# Reading side-chain changes in a peptide deformylase minibinder

The starting design is a 68-residue minibinder with three helices, modelled against bacterial peptide deformylase.

Target: MAILKIARMGHPILRRKADPVADPTAPEIHRLVRDMLETMEEAGGTGLAAPQVHVPLRVVVFFVAPGRAAAEDAGAPDDEITGDDNTGAARNGAGAGQAVPLTILINPEIEVLDPALSLGPEACLSVPGLVGQVPRPRRIRYSGLTLEGERLEREAAGFHARVVLHECDHLDGVLYPQRMTDLSRLSFAEEALRHAAAAQPAAAQDTPSNSEVLEAP

Starting binder: MDREKVERVIEFLKDVPGMRYKALSPERAIEILRETGEFTEEELRVIREAIEEFVREIDEIVERIRGR

Here is the predicted structure of the unmutated complex.
């Protein structure tokens, strides 16, 4: 059991492509995941990728709390989360607004199902104290291996999809500021909170708000 | 009470803490909001209760992870 050191933005390991895990069931992978979970809990995160703890392997862990899932996915018109499959495959927890149980995902692969982008807040243990508004695809299918070597596949939308994309970006050396299209939205979290009551939703940046038409008789 | 203002702040706190919940404690968040002068004590109490409930949900998940 160990609390691992978390790499911060600027460290070269956060910019490299992580290596595939040859044997997900190996004892050293189980120990890595245990240490990652301890590290994530101590740091207060809900997701972590192995490169963030100086291990260049394609391993991510994450969960989504019930209250957070419901808040982001409420009222989404393209909430097409499916994933129920009566064949016995582990394809659950992907519904809109549903909590996502603790997930260990090894050698993940992602397919974008709905490429339309949605802005949402992200923060990262490797970019401490900051928050940004990050565009992400609305719906994905992801797959990977469990610690038992079994295949896991899920469809995800909304915040669930955002979490998976965030963590898997670490495996390709990408931090969330690199995905942002408006860097003026990168801020210290405490400052963003001071102004949260007055903040406009990021999706309200539409320029046609200048649609009041002056009619000269 | 300005419910839309209160709800916006609760949503912000859930969005940020959902990835980094221990980085901004409910106590620190309420201190920041009080410093703005833009919230009544009733509004702050409602915000605090909502965020404490959300943190408890996360803590329950973490407790189950530890129990394994």
């Amino acid at each position: 059991m160990a609390i691992l050191k978390i790499a911060r933005m600027g460290h070269p390991i956060l910019r490299r492509k992580a290596d595939p895990v040859a044997d997900p069931t190996a004892p050293e992978i189980h120990r890595l995941v245990r240490d990652m979970l301890e590290t994530m809990e101590e740091a207060g995160g809900t997701g972590l990728a192995a490169p963030q703890v100086h291990v260049p392997l394609r391993v991510v862990v994450f969960f989504v709390a019930p209250g957070r899932a419901a808040a982001e996915d409420a009222g989404a018109p393209d909430d097409e989360i499916t994933g129920d499959d009566n064949t016995g495959a582990a394809r659950n927890g992907a519904g809109a607004g549903q909590a996502v149980p603790l997930t260990i995902l090894i050698n993940p692969e992602i397919e974008v199902l709905d490429p339309a982008l949605s802005l949402g807040p992200e923060a990262c243990l490797s970019v401490p104290g900051l928050v940004g508004q990050v565009p992400r695809p609305r719906r994905i299918r992801y797959s990977g291996l469990t610690l038992e070597g079994e295949r896991l596949e899920r469809e995800a939308a909304g915040f669930h999809a955002r979490v998976v994309l965030h963590e898997c970006d670490h495996l390709d050396g990408v931090l969330y500021p690199q995905r942002m299209t408006d860097l003026s939205r990168l801020s210290f979290a405490e400052e963003a909170l001071r102004h949260a009551a007055a903040a406009q939703p990021a999706a309200a940046q539409d320029t046609p708000s200048n649609s009041e038409v002056l009619e000269a008789p | 009470m300005d419910r839309e203002k209160v709800e916006r702040v609760i949503e912000f706190l859930k969005d940020v803490p959902g990835m980094r919940y221990k980085a901004l404690s409910p106590e620190r968040a309420i201190e920041i909001l009080r410093e703005t002068g833009e919230f009544t004590e009733e509004e702050l109490r409602v915000i605090r209760e909502a965020i404490e409930e959300f943190v408890r949900e996360i803590d329950e998940i973490v407790e189950r992870i530890r129990g394994r």

Helices 1 and 2 lie against the target's helical stretch A189–R194 and the alanines just beyond it. The binder's M19 and Y21 make backbone hydrogen bonds with the target loop G44–T46, while helix 3 covers target F63–R68 and reaches E41.

All structures and binding outcomes here are computed, not measured. Each variant is built on and compared with the baseline, the best design so far.

## 1. F12Y

Binder F12, in helix 1, rests on target A192, L193 and A196. For binding, is F12Y an upgrade or a downgrade?

Prediction: a downgrade. Tyrosine keeps those contacts and hydrogen-bonds to the target's A189 backbone, but binder Y21 loses target G44. Accommodating the hydroxyl may disturb the fit elsewhere.

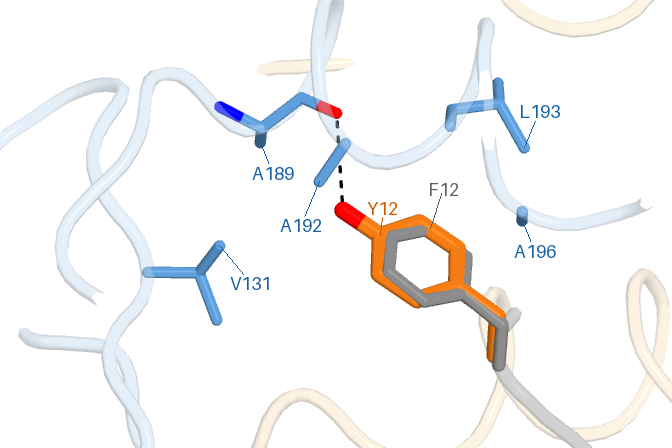
F12Y near target V131, A189, A192, L193 and A196, with the old side chain gray, the new one orange and target residues blue. Each close-up shows one of several predicted models, with close polar atoms joined by dashes; the text goes by what most predictions agree on, which may be fewer bonds.

## 2. F12P

The same phenylalanine, on the same nonpolar patch, becomes proline. Would this variant improve on the baseline?

Prediction: no, a setback. Proline makes no lasting target contact, and binder Y21 again loses its hydrogen bond. Proline probably both uncovers the patch and strains the helix.

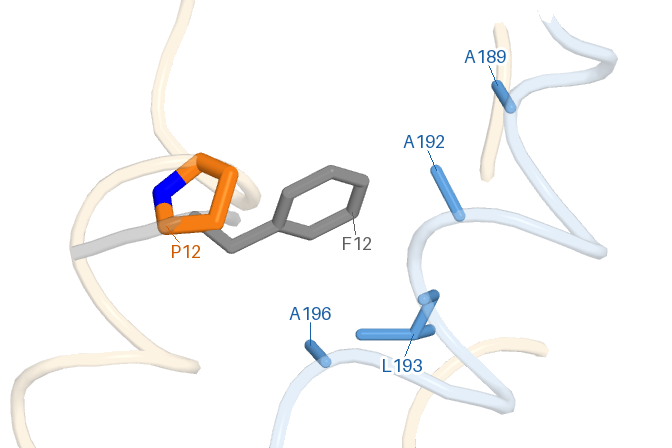
F12P with target A189, A192, L193 and A196.

## 3. M19N

Binder M19 ends helix 1, touching target E122, A123 and F159 and bonding backbone to backbone with T46. Is M19N a tighter or looser binder?

Prediction: neither. Asparagine only grazes target A123 and C124, but binder K14 and R20 gain hydrogen bonds to the target backbone, which may compensate.

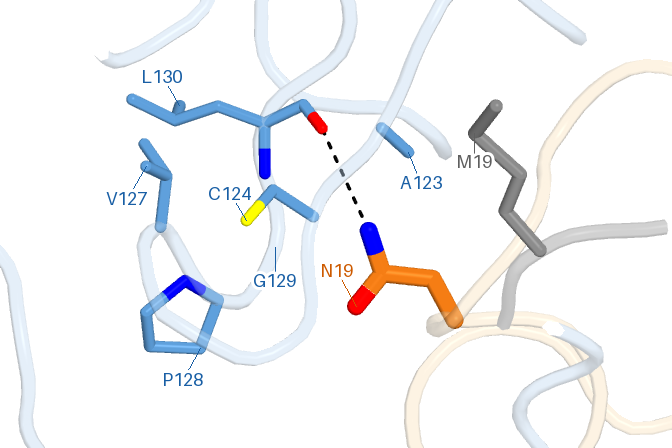
M19N with target A123, C124 and V127–L130, the old binder overlaid on the new pose.

## 4. R8Q and F12M

In helix 1, binder R8 hydrogen-bonds to the target's A197 backbone, and F12 covers A192, L193 and A196. Do R8Q and F12M make association less stable?

Prediction: yes, less stable. Methionine keeps the ring's partners, glutamine finds none, and binder Y21 loses its bond to target G44. Either substitution could be responsible.

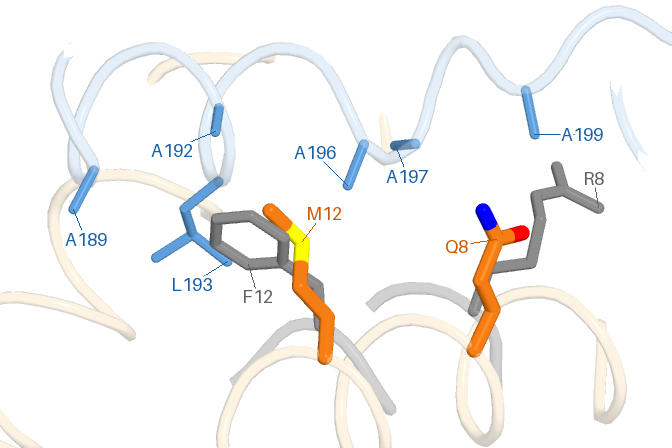
R8Q and F12M with target A189, A192, L193, A196, A197 and A199.

## 5. M19Q and I61L

Binder M19 meets target T46, E122, A123 and F159; I61, in helix 3, meets F63 and A65. Is there any binding benefit from M19Q with I61L?

Prediction: none; the pair is a liability. Glutamine just brushes target G44, and leucine keeps only F63. Since M19N was tolerated, losing methionine's contacts seems an incomplete explanation.

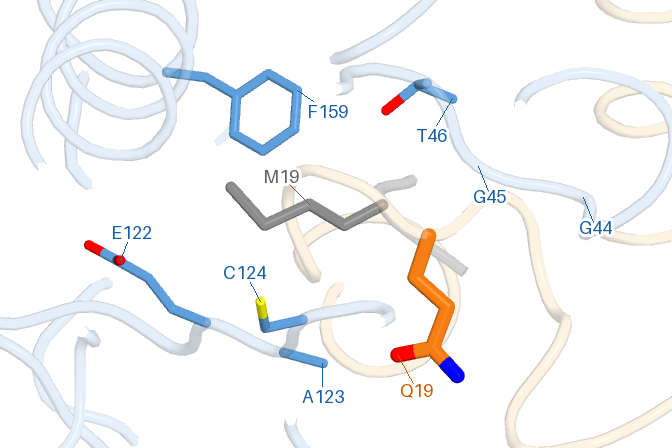
M19Q with target G44–T46, E122–C124 and F159.

## 6. K22E and F54A

Binder K22, in the first loop, touches target G44 and hydrogen-bonds to E41's backbone. F54, in helix 3, lies against target G67 and R68. True or false: with K22E and F54A, binding stays about equal?

Prediction: false; it worsens. The binder shifts, alanine loses contact, and glutamate skims target A43 and L125. Placing acid near target E41 and E42 could hurt, as could removing the ring.

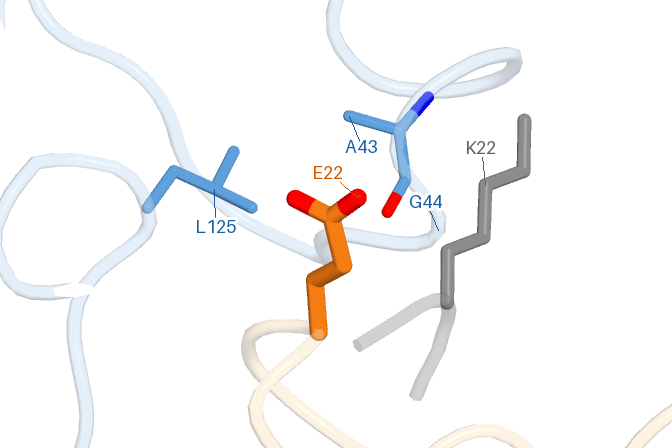
K22E with target A43, G44 and L125, the old binder overlaid on the new pose.

## 7. E11K and I61V

Binder E11, in helix 1, grazes target A71, while I61 contacts F63 and A65. Is E11K with I61V an upgrade or a downgrade?

Prediction: an upgrade, and the new baseline. Lysine still only grazes A71, and valine keeps just F63, so contacts do not explain the gain. Reversing the charge near target E72 might help.

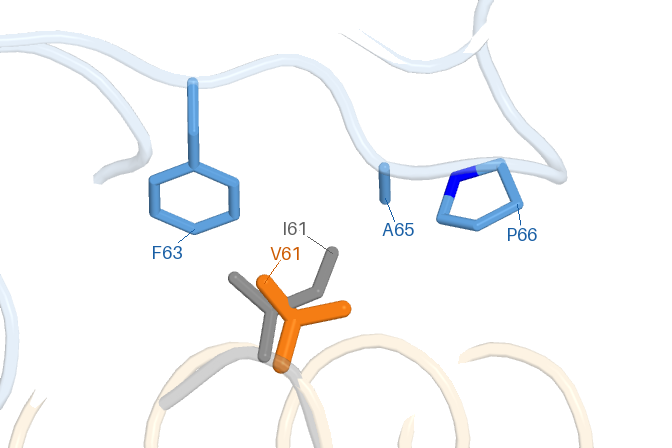
I61V with target F63, A65 and P66.

## 8. I58L and I65P

In helix 3, binder I58 touches target F63 and A65, and I65 touches F63 and L102. Would I58L with I65P improve on the baseline?

Prediction: no, a setback. Leucine retains only A65, and proline merely brushes target E38. Both leave F63, and proline may also distort the helix.

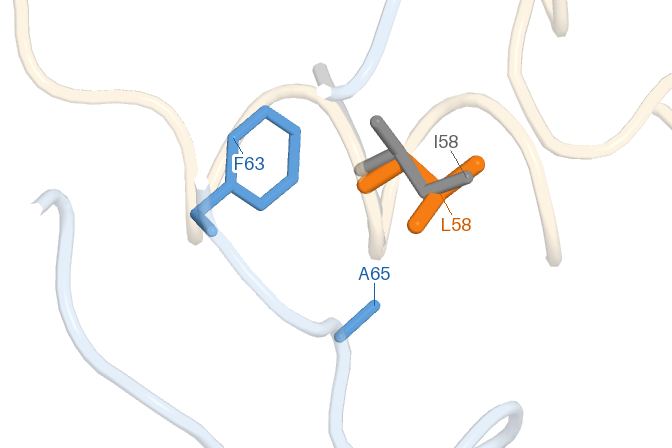
I58L with target F63 and A65.

## 9. R28N and V61L

Binder R28, in helix 2, forms a salt bridge with target E190, close to the like-charged R194. V61 touches target F63. Does R28N with V61L bind more tightly or more loosely?

Prediction: much more loosely. Asparagine makes no steady contact, leucine stays on F63, and binder K22 loses its partners. The missing salt bridge is a plausible cause, though leucine at 61 also appeared in variant 5.

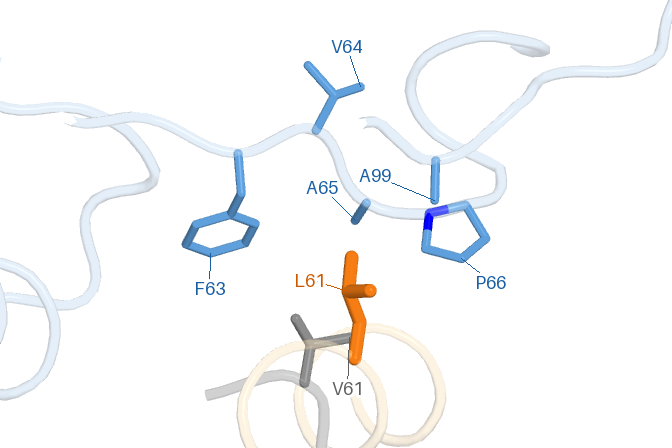
V61L with target F63–P66 and A99.

## 10. K22Q

Binder K22 still touches target G44 and bonds to E41's backbone. Does K22Q make association less stable?

Prediction: yes, less stable. Glutamine has no persistent partner. This lone substitution suggests that lysine's reach or charge matters beside the acidic E41 and E42, consistent with variant 6.

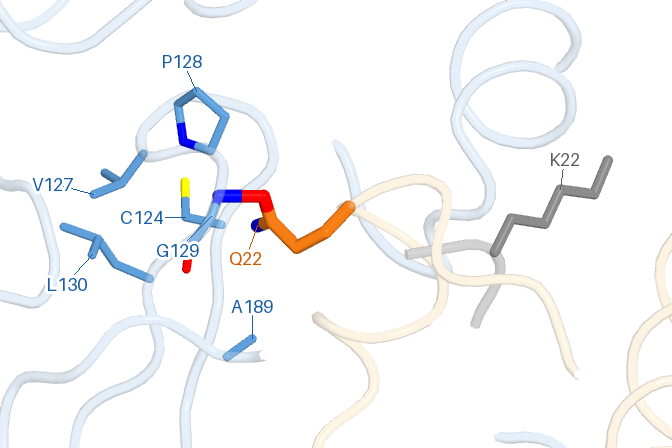
K22Q with target C124, V127–L130 and A189, the old binder overlaid on the new pose.

## 11. R20N and E57M

Binder R20, in the first loop, lies along target A123–L125. E57, in helix 3, touches target P66 and hydrogen-bonds to G67's backbone. Is there any benefit from R20N with E57M?

Prediction: yes, and both are carried forward. Asparagine keeps L125 and bonds to the target's A43 backbone, methionine keeps P66, and binder P17 gains target A123, R162 and V163. A reseated loop or a less polar neighbor for P66 could explain the gain.

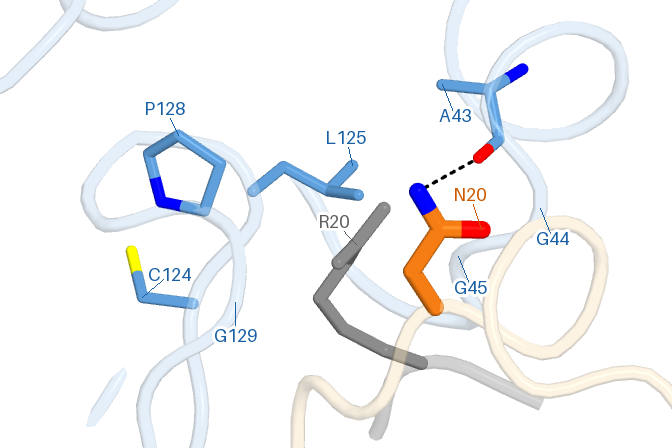
R20N with target A43–G45, C124, L125, P128 and G129.

## 12. L24Y

Binder L24, in the first loop, lightly touches target E190 and L193. True or false: L24Y binds about as well as the baseline?

Prediction: false; it binds worse. Tyrosine sits firmly against target A189, E190 and L193, but binder I58 loses target T46 and R66 loses its salt bridge to target E38. The larger ring may improve local packing at helix 3's expense.

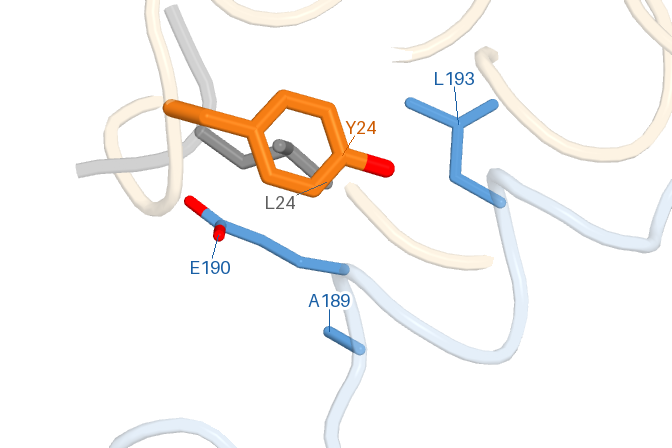
L24Y with target A189, E190 and L193.

## 13. I32M and T36S

In helix 2, binder I32 contacts target E190, L193 and R194, and T36 rests on R194. Is I32M with T36S an upgrade or a downgrade?

Prediction: a large downgrade. Methionine loses R194, serine hardly reaches it, and binder F12 loses target A196. The original branched side chains probably fit this target helix more snugly, though their contributions cannot be separated.

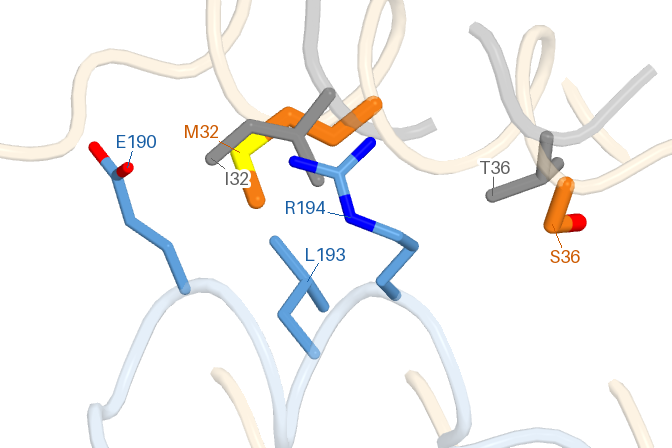
I32M and T36S with target E190, L193 and R194.

## 14. K14E and R66K

Binder K14, in helix 1, hydrogen-bonds with target G67 and R68. R66, in helix 3, forms salt bridges with target E38 and E41. Would K14E with R66K improve on the baseline?

Prediction: no, a setback. Glutamate only brushes R68, and lysine bridges to E41 alone. Lost polar contacts at either position may account for it.

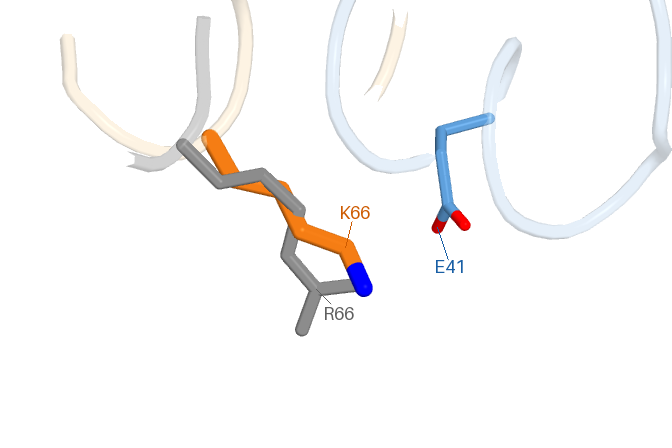
R66K with target E41, the old binder overlaid on the new pose.

## 15. V61I

Binder V61 touches target F63. Does restoring isoleucine give a tighter or looser binder?

Prediction: neither, although isoleucine regains target A65. The two look interchangeable here, which points to E11K as the likelier source of variant 7's gain.

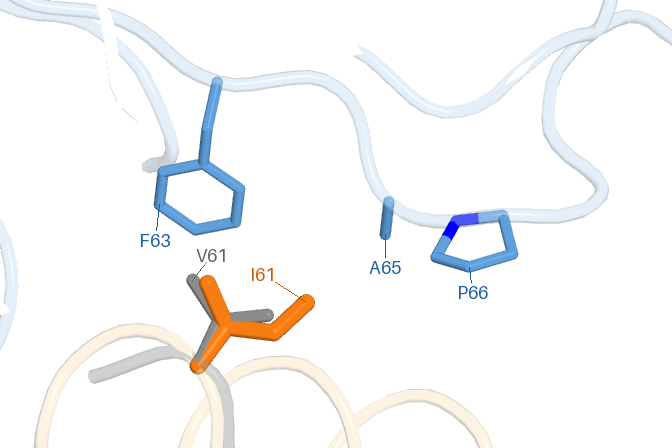
V61I with target F63, A65 and P66.

## 16. P17L

Binder P17, late in helix 1, contacts target E122, F159, R162 and V163 and makes a backbone hydrogen bond with A123. Does P17L make association less stable?

Prediction: no, more stable, so this becomes the baseline. Leucine itself only grazes target T46, but binder G18 and M19 regain backbone hydrogen bonds to it. Removing proline's constraint probably lets this segment settle against the target loop.

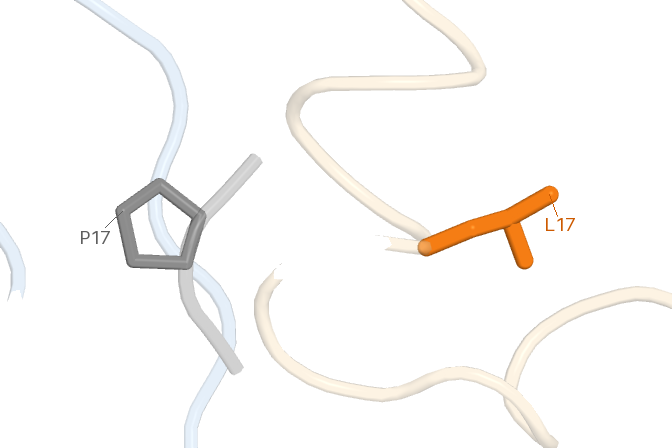
P17L, with the old binder overlaid on the new pose and no target residue near enough to draw.

## 17. E38L

Binder E38, in the loop after helix 2, makes slight contact with target A197. Is there any benefit from E38L?

Prediction: no benefit, no harm, so E38 stays. Leucine's contact is equally slight, suggesting that this position is peripheral.

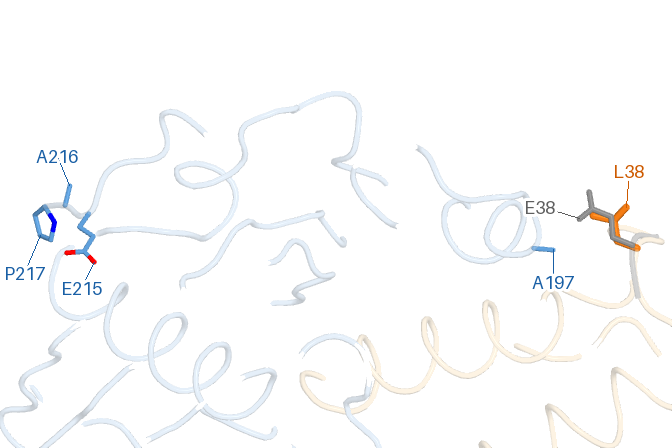
E38L with target A197 and E215–P217.

## The best design and what the target favors

Variant 16 is best overall, carrying E11K, P17L, R20N, E57M and I61V. It is predicted to bind far better than the start, with a confidently modelled interface.

Final binder: MDREKVERVIKFLKDVLGMNYKALSPERAIEILRETGEFTEEELRVIREAIEEFVRMIDEVVERIRGR

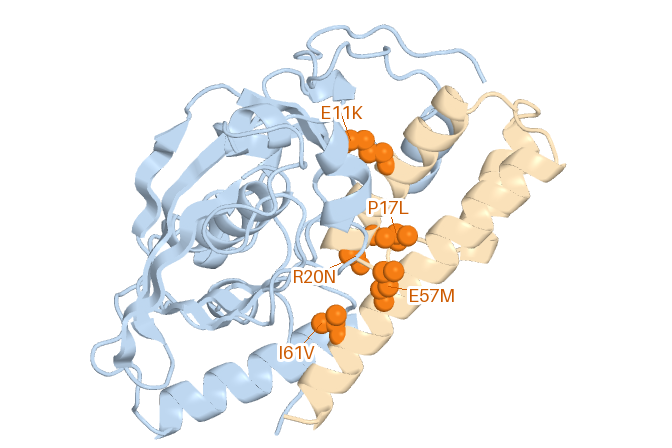
The final complex, with the target pale blue, the binder pale orange and side chains that differ from the start as orange spheres.

Against target A189–A197, the predictions favor phenylalanine at binder position 12, branched I32 and T36, and R28 paired with target E190. Around target F63, they favor isoleucines at 58 and 65, with valine or isoleucine at 61. Beside target E41 and E42, they favor positively charged K22 and R66. Apart from positions 12, 22 and 61, these preferences rest on paired substitutions.

Along target G44–T46, backbone hydrogen bonds appear to suit the site, with leucine favored over proline at binder position 17. K11, N20 and M57 belong to favored combinations, but none is tested alone.

The predictions discourage proline at binder positions 12 and 65, tyrosine at 12 and 24, and stripping charge from the binder's contacts with acidic target residues. An added contact seems worthwhile only when the rest of the interface stays well seated.